# Antibody replacements against a DUF5615 domain-containing protein

The target is a DUF5615 domain-containing protein from Picrophilus torridus.

Target sequence: MKSSIYRKRYILIKGNVDYRHLSGYGVKVKFNDNNYTIVLANQFNKDLIIRLLRKSGHDVIYVSGTIKKCKKIMSLQSKFA

Starting antibody heavy (HC) and light (LC) variable domains, each numbered sequentially: VH: QVQLVQSGAELKKPGASVKLSCKASGYTFTDRAISWVKQATGQGLEWIGEIYPKLGDTYYNEKFKGRATLTADKSTSTAYMELRSLRSEDSAVYFCARDALRLGLGIWGTGTTVTVSS VL: DIQMTQSPSSLSASVGDRVTITCKASDHIGSYLAWYQQKPGQAPRLLISGSSTLQTGVPSRFSGSGTGKDYTLTISSLQPEDFATYYCQQFHGLSDTFGGGTKVEIK

Backbone model:
Amino acid sequence: MKSSIYRKRYILIKGNVDYRHLSGYGVKVKFNDNNYTIVLANQFNKDLIIRLLRKSGHDVIYVSGTIKKCKKIMSLQSKFA
Amino acid sequence: QVQLVQSGAELKKPGASVKLSCKASGYTFTDRAISWVKQATGQGLEWIGEIYPKLGDTYYNEKFKGRATLTADKSTSTAYMELRSLRSEDSAVYFCARDALRLGLGIWGTGTTVTVSS
Amino acid sequence: DIQMTQSPSSLSASVGDRVTITCKASDHIGSYLAWYQQKPGQAPRLLISGSSTLQTGVPSRFSGSGTGKDYTLTISSLQPEDFATYYCQQFHGLSDTFGGGTKVEIK
Repeated sequence: MKSSIYRKRYILIKGNVDYRHLSGYGVKVKFNDNNYTIVLANQFNKDLIIRLLRKSGHDVIYVSGTIKKCKKIMSLQSKFA
Repeated sequence: QVQLVQSGAELKKPGASVKLSCKASGYTFTDRAISWVKQATGQGLEWIGEIYPKLGDTYYNEKFKGRATLTADKSTSTAYMELRSLRSEDSAVYFCARDALRLGLGIWGTGTTVTVSS
Repeated sequence: DIQMTQSPSSLSASVGDRVTITCKASDHIGSYLAWYQQKPGQAPRLLISGSSTLQTGVPSRFSGSGTGKDYTLTISSLQPEDFATYYCQQFHGLSDTFGGGTKVEIK
């Protein structure tokens, strides 16, 4: 039985993200506005992507297997900001 | 002002465990990772690992994986490092440090001396 | 793991000298590199982040450069207060690695 199916990991970040250091890691932008960014990673590279984002000074707010949960959290952040 | 206040010196026997604390103040505790760094007397710096309190995720140096445990208490703005199965080579100063807004460890505690003697 | 080879391990220099310290990574680290100064009995002090970004309060005689695997810390005119040990640190992988350190002695 094959167990190598990629599981999606969406990463919610406050603000804009400089992707120049991340382009070689297969990161895809799924949402971006002036206040928040959501990027798509997978279960294999998620930890490296998060570490690189944090080391570059980015504020990782939430991580989820679905973009819907990230958008819900983003909405709650904006409403109370 | 940003500060990291570390717990006091520890004297332990081989085989024991130690749990060191690092209390943060002057910033939002959940906004930055806390790293732990070892320095034995007269030796260089060795990264143990880091914890990001917002999500609780941890990353470890393989040398310490299985013996070190990093935790954080958001309600007290305190990070902890527990080191189990102590050996004489664990005698060192242990620093906690906070990530800068850019790459690097910008804010350091003053260190906690751990002495492991038989 | 990405290993960091720092050289020299020690040096002696006169006030006013230009001092150069190098770190070589075993793999590309994409400028995910920092430089620290440590004086005896003290915690390290961050000097330079992102291989070349000078931290607030650090004298302009300190500079960093490098790309890929090869990184350099330069002190353009050594001062008596620059007696210390200097470390590089990489942040590119899932774990960090420090260089072995360079002890700078002032004559």

All structures and binding changes here come from computational prediction, not laboratory measurement.

## 1. HC E50K and HC R102W

Problem: HC E50 (CDR-H2) forms salt bridges with target R51 and K55, while HC R102 (CDR-H3) grazes K55. Relative to the starting design, is the E50K/R102W mutant a tighter or looser binder?

Solution: Far looser, by prediction. No reliable pose emerges. Lysine facing a positively charged helix probably brings repulsion, though the tryptophan may contribute too.

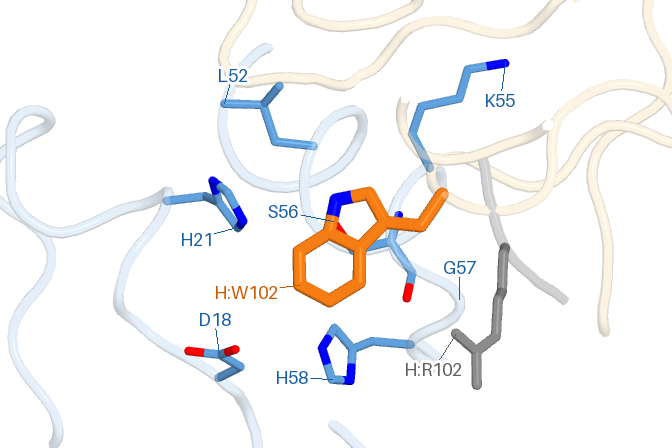
HC R102W overlaid on the earlier pose near target K55, S56 and G57, with the old side chain gray, the new one orange and target residues blue. Here and below, any dashes link polar atoms that lie close in one sampled model; the text goes by what most predictions agree on, which may be fewer bonds.

## 2. HC Y52L

Problem: HC Y52 (CDR-H2) rests against target R54. How would you describe the impact of Y52L on binding?

Solution: Strongly negative, the model suggests. The mutant cannot be placed with confidence, so contacts do not explain why leucine fares so poorly.

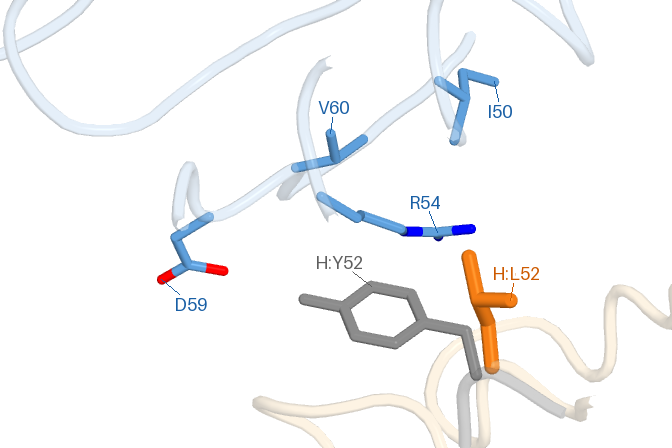
HC Y52L overlaid on the earlier pose near target I50, R54 and D59.

## 3. LC G93W and LC D96W

Problem: In CDR-L3, the LC G93 backbone hydrogen-bonds to target R51, and LC D96 pairs with target R51 and K55. Is binding lower or higher after G93W and D96W?

Solution: Predicted binding is lower, and the pose is uncertain. Crowding at the glycine site, loss of the negative charge, or both could be responsible.

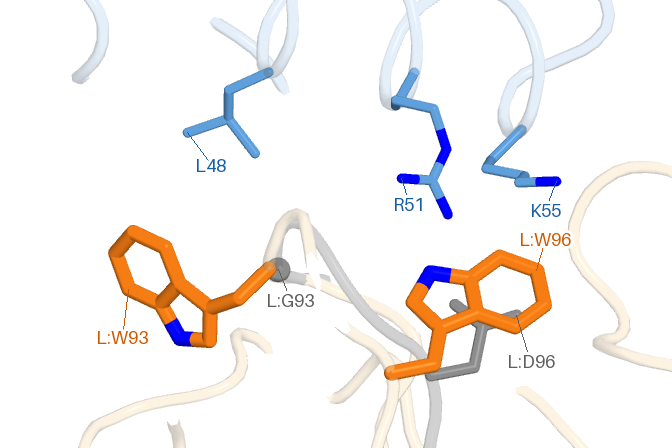
LC G93W and D96W with target L48, R51 and K55.

## 4. LC Y32F and LC F91Y

Problem: LC Y32 (CDR-L1) lies against target H21, L52 and K55 and hydrogen-bonds to S56. LC F91 (CDR-L3) also contacts K55. What would you expect Y32F and F91Y to do to binding strength, if anything?

Solution: Strengthen it, by prediction, making this mutant the running best. Both rings keep their packing, although the bond to target S56 disappears, as does one between LC H92 and target Y25. Aromatic packing may matter more here than those bonds, but the contacts do not explain the gain or show which replacement supplies it.

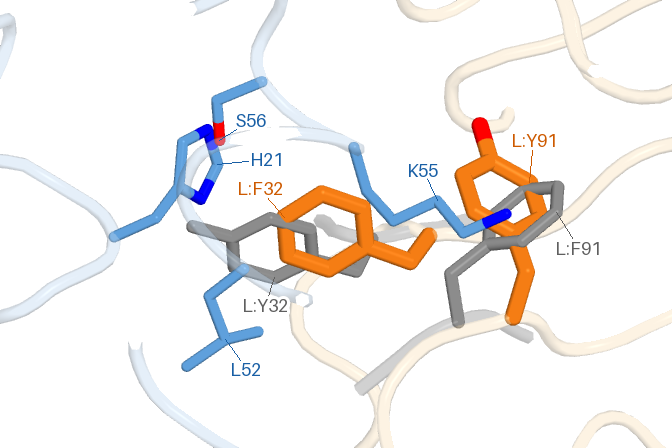
LC Y32F and F91Y with target H21, L52, K55 and S56.

## 5. HC Y59V

Problem: HC Y59 (CDR-H2) covers target D47 and R51. Relative to the running best, is the Y59V mutant a tighter or looser binder?

Solution: Much looser, in the model. Valine only brushes target R51 and probably lacks the reach and flat surface to cover this stretch of helix.

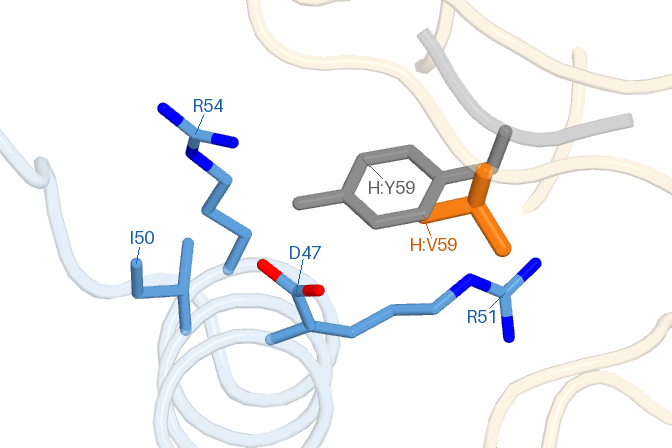
HC Y59V with target D47, I50, R51 and R54.

## 6. LC G93E

Problem: LC G93 meets target R51 through a backbone hydrogen bond. How would you describe the impact of G93E on binding?

Solution: The predicted impact is severely negative, with no dependable pose. Although glutamate complements arginine in charge, this site may need glycine's small size or backbone freedom.

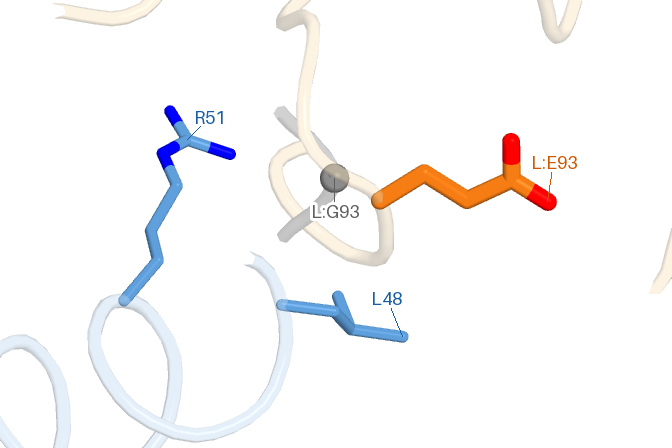
LC G93E with target L48 and R51.

## 7. HC A33Q and LC H92Y

Problem: HC A33 (CDR-H1) has no lasting target contact, while LC H92 (CDR-L3) rests on target L52. Is binding lower or higher after A33Q and H92Y?

Solution: Lower, as computed. The tyrosine keeps target L52 and hydrogen-bonds to Y25, but the glutamine only skims target K55, and HC L55 loses contact with target Y62. Glutamine may fit poorly, though the pairing leaves that unproven.

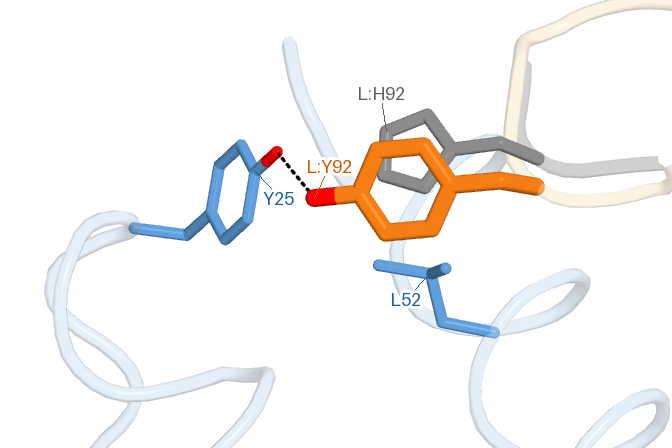
LC H92Y with target Y25 and L52.

## 8. HC Y52P

Problem: The HC Y52 ring lies against target R54. What would you expect Y52P to do to binding strength, if anything?

Solution: Probably nothing, according to the prediction, so the running best stands. Proline still contacts target R54, suggesting that an aromatic ring is dispensable here.

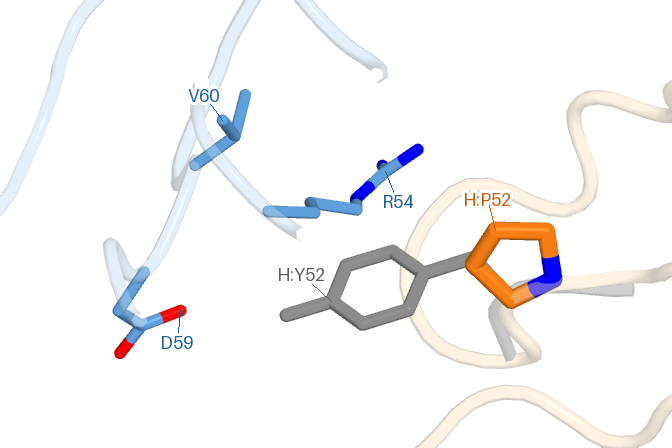
HC Y52P with target R54, D59 and V60.

## 9. HC E50D and LC Y91F

Problem: HC E50 pairs with target R51 and K55, and LC Y91 lies against K55. Is the E50D/Y91F mutant tighter or looser than the running best?

Solution: It is predicted to be looser, although both positions keep their contacts. HC Y52 gains hydrogen bonds to target D59 and V60, and HC Y59 to target D47, while HC L55 leaves target Y62. The shorter acid or the missing hydroxyl may matter, but the contacts do not settle which.

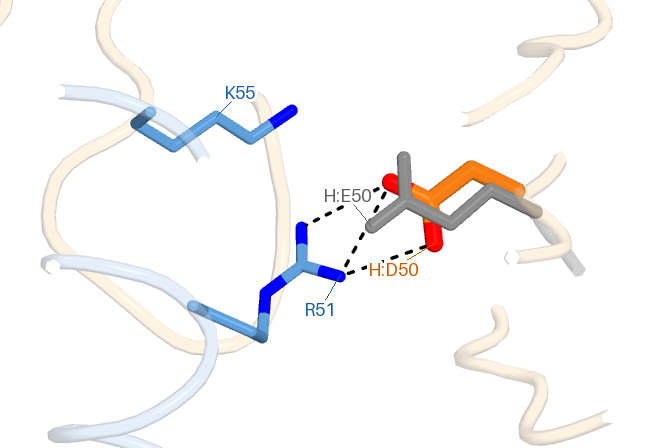
HC E50D with target R51 and K55.

## 10. LC F32D

Problem: LC F32 nestles against target H21, L52 and K55. How would you describe the impact of F32D on binding?

Solution: Strongly negative, by prediction, and no credible pose remains. Aspartate presumably cannot replace a ring that covers leucine and the hydrocarbon stem of lysine, despite the positive charge nearby.

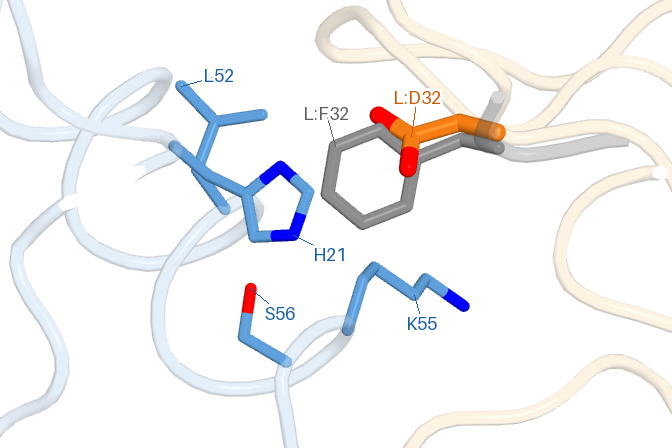
LC F32D overlaid on the earlier pose near target H21, L52 and K55.

## 11. HC Y52W and HC D57W

Problem: In CDR-H2, HC Y52 contacts target R54, and HC D57 forms a salt bridge with it. Is binding lower or higher after Y52W and D57W?

Solution: Modelled binding is far lower, without a trustworthy pose. The tryptophans may together overcrowd this site, and their separate effects are unknown.

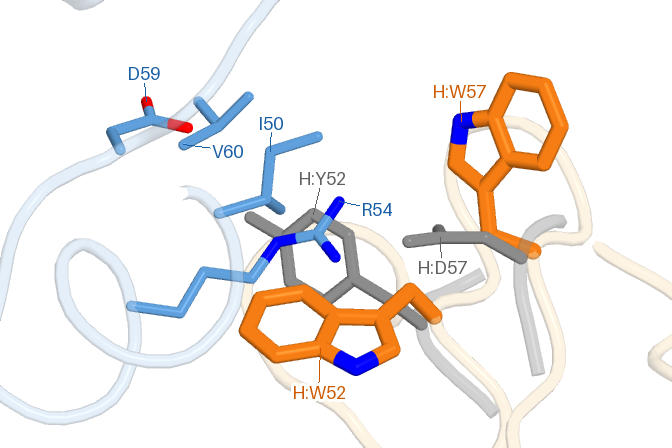
HC Y52W and D57W overlaid on the earlier pose near target I50, R54 and D59.

## 12. HC R102I

Problem: In the running best, HC R102 leans on target S56. What would you expect R102I to do to binding strength, if anything?

Solution: Weaken it, the model indicates. Isoleucine makes no stable contact and HC L55 loses target Y62, although LC F32 now reaches target S56. A long, polar side chain probably suits this helix end better.

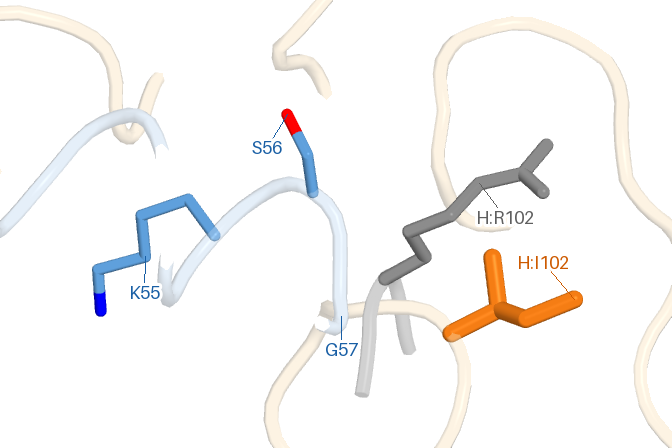
HC R102I with target K55, S56 and G57.

## 13. HC L103G and LC H92Y

Problem: In the running best, HC L103 (CDR-H3) has no consistent target contact, and LC H92 touches target L52. Is the L103G/H92Y mutant a tighter or looser binder?

Solution: Tighter, by prediction, and it becomes the running best. The tyrosine keeps target L52 and hydrogen-bonds to Y25. The glycine grazes target K55, while HC L55 loses target Y62. Tyrosine's reach and glycine's flexibility may both help. Since H92Y also appears in the less favorable mutant 7, its effect cannot be separated from its partner's.

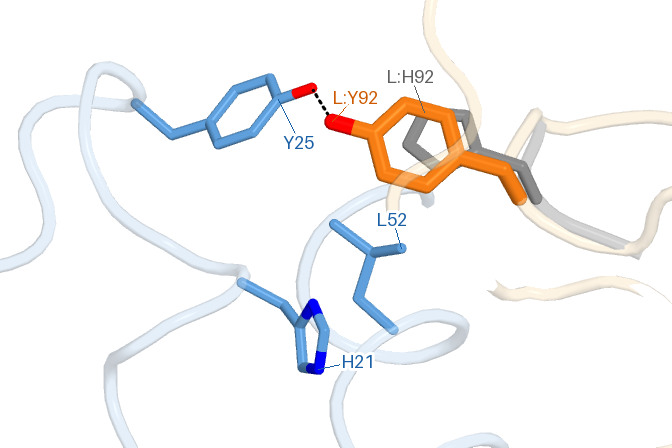
LC H92Y with target H21, Y25 and L52.

## 14. HC D57Y

Problem: HC D57 is salt-bridged to target R54. How would you describe the impact of D57Y on binding?

Solution: Negligible, as predicted, so the running best stays. Tyrosine settles on target I50 and V63, HC E50 and HC D99 take up target R54, and HC Y52 hydrogen-bonds to the target V60 backbone. These contacts plausibly offset the lost salt bridge.

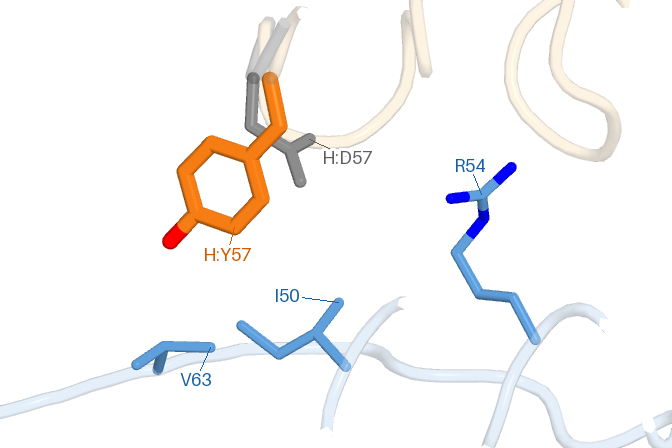
HC D57Y with target I50, R54 and V63.

## 15. LC Y92G and LC G93P

Problem: LC Y92 engages target Y25 and L52, while the LC G93 backbone bonds to target R51. Is binding lower or higher after Y92G and G93P?

Solution: Far lower, as computed. Proline keeps the backbone bond, but glycine only skims target L48, R51 and L52, and HC Y59 loses target R51. Removing the ring and restricting the neighboring backbone could each be costly.

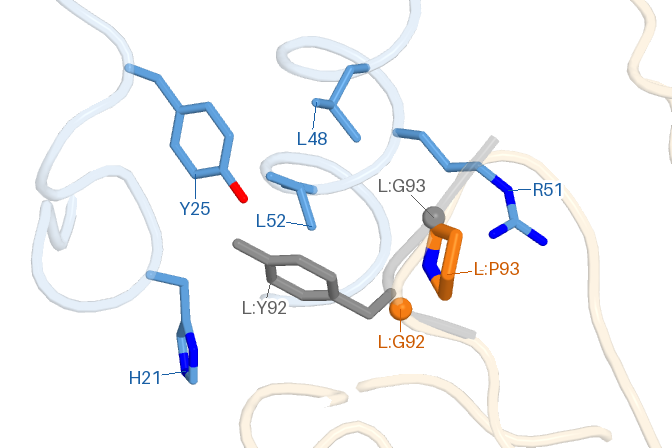
LC Y92G and G93P with target Y25, L48, R51 and L52.

## 16. HC Y52E and LC G30S

Problem: HC Y52 rests on target R54, and LC G30 (CDR-L1) just reaches target H21. What would you expect Y52E and G30S to do to binding strength, if anything?

Solution: Probably nothing, by prediction, and neither replacement is kept. Glutamate retains the packing and adds a salt bridge to target R54, while serine remains marginal. HC Y59 loses target D47, which may cancel any gain.

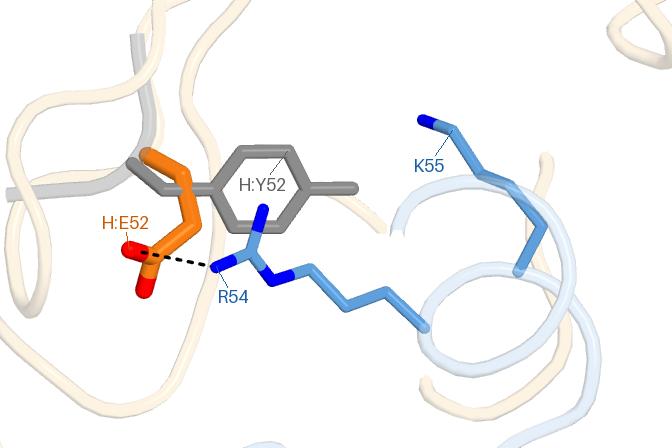
HC Y52E with target R54 and K55.

## 17. HC Y52A

Problem: HC Y52 still lies against target R54. Is the Y52A mutant tighter or looser than the running best?

Solution: It is modelled as tighter and becomes the running best. Alanine still contacts target R54, and HC L55 regains target Y62. A small residue may let CDR-H2 settle closer, although size alone cannot explain why tyrosine is tolerated and leucine is not.

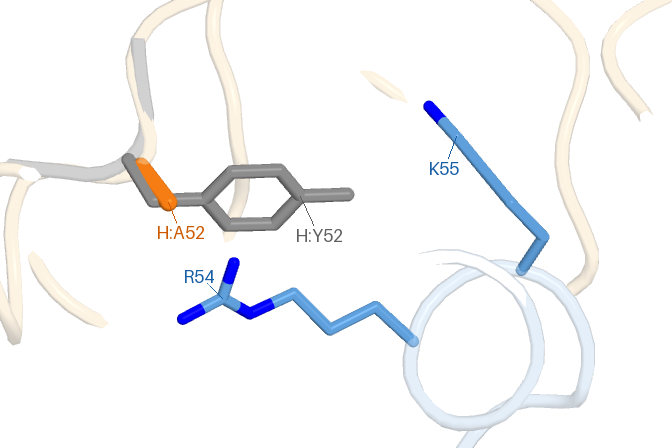
HC Y52A with target R54 and K55.

## 18. HC D57S and LC F32Y

Problem: HC D57 pairs with target R54, and LC F32 contacts target H21, L52 and K55. How would you describe the impact of D57S and F32Y on binding?

Solution: The predicted impact is strongly negative. Serine has no persistent contact, the tyrosine loses target H21, and HC L55 and HC Y59 lose target Y62 and D47, respectively. A salt bridge from HC E50 to target R54 and a backbone bond from HC G103 to target K55 apparently cannot compensate. Unlike tyrosine at HC 57, serine offers no substitute packing, though F32Y may share the responsibility.

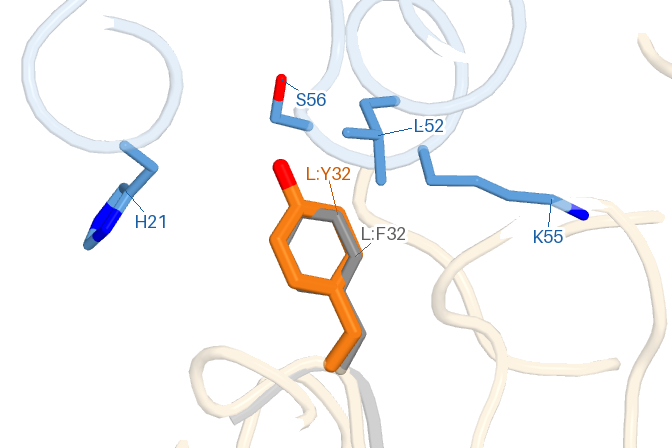
LC F32Y with target H21, L52, K55 and S56.

## What this target wants from a binder

The overall best is mutant 17, carrying HC Y52A and L103G with LC Y32F, F91Y and H92Y. It is predicted to bind far better than the starting design, with a confidently modelled interface.

Final sequence: VH: QVQLVQSGAELKKPGASVKLSCKASGYTFTDRAISWVKQATGQGLEWIGEIAPKLGDTYYNEKFKGRATLTADKSTSTAYMELRSLRSEDSAVYFCARDALRGGLGIWGTGTTVTVSS VL: DIQMTQSPSSLSASVGDRVTITCKASDHIGSFLAWYQQKPGQAPRLLISGSSTLQTGVPSRFSGSGTGKDYTLTISSLQPEDFATYYCQQYYGLSDTFGGGTKVEIK

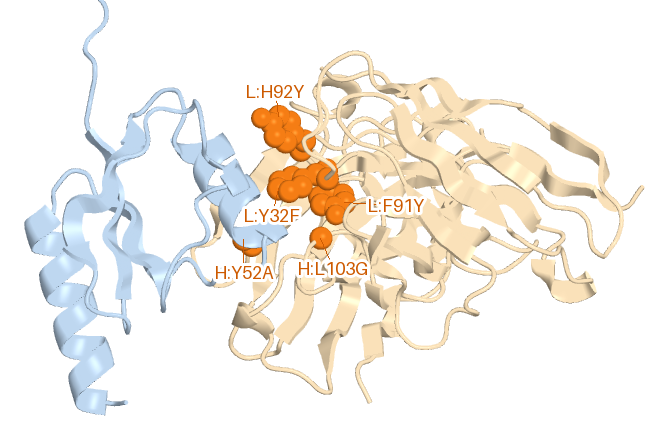
The whole final complex, with the target pale blue, the binder pale orange and side chains that differ from the start as orange spheres.

The predictions favor acidic residues facing the target's basic helix: HC E50, HC D99 and LC D96 around target R51 and K55, and HC D57 at target R54. Tyrosine can stand in at HC 57, apparently through hydrophobic packing. HC K54 complements target D59.

They also favor aromatic cover, with HC Y59 over target D47 and R51, and LC F32 over target H21, L52 and K55. The best design adds LC Y91 against target K55 and LC Y92 at target Y25 and L52, though neither is tested alone.

Small residues are favored at HC 52 (alanine) and LC 93 (glycine), and possibly at HC 103. Arginine is preferred at HC 102, where it ends up hydrogen-bonded to the target S56 backbone.

The predictions argue against leucine at HC 52, valine at HC 59, isoleucine at HC 102, and acids at LC 32 or LC 93, even with positive target charges nearby. Paired replacements also caution against reversing the charge at HC 50 or crowding CDR-H2 and CDR-L3 with tryptophans.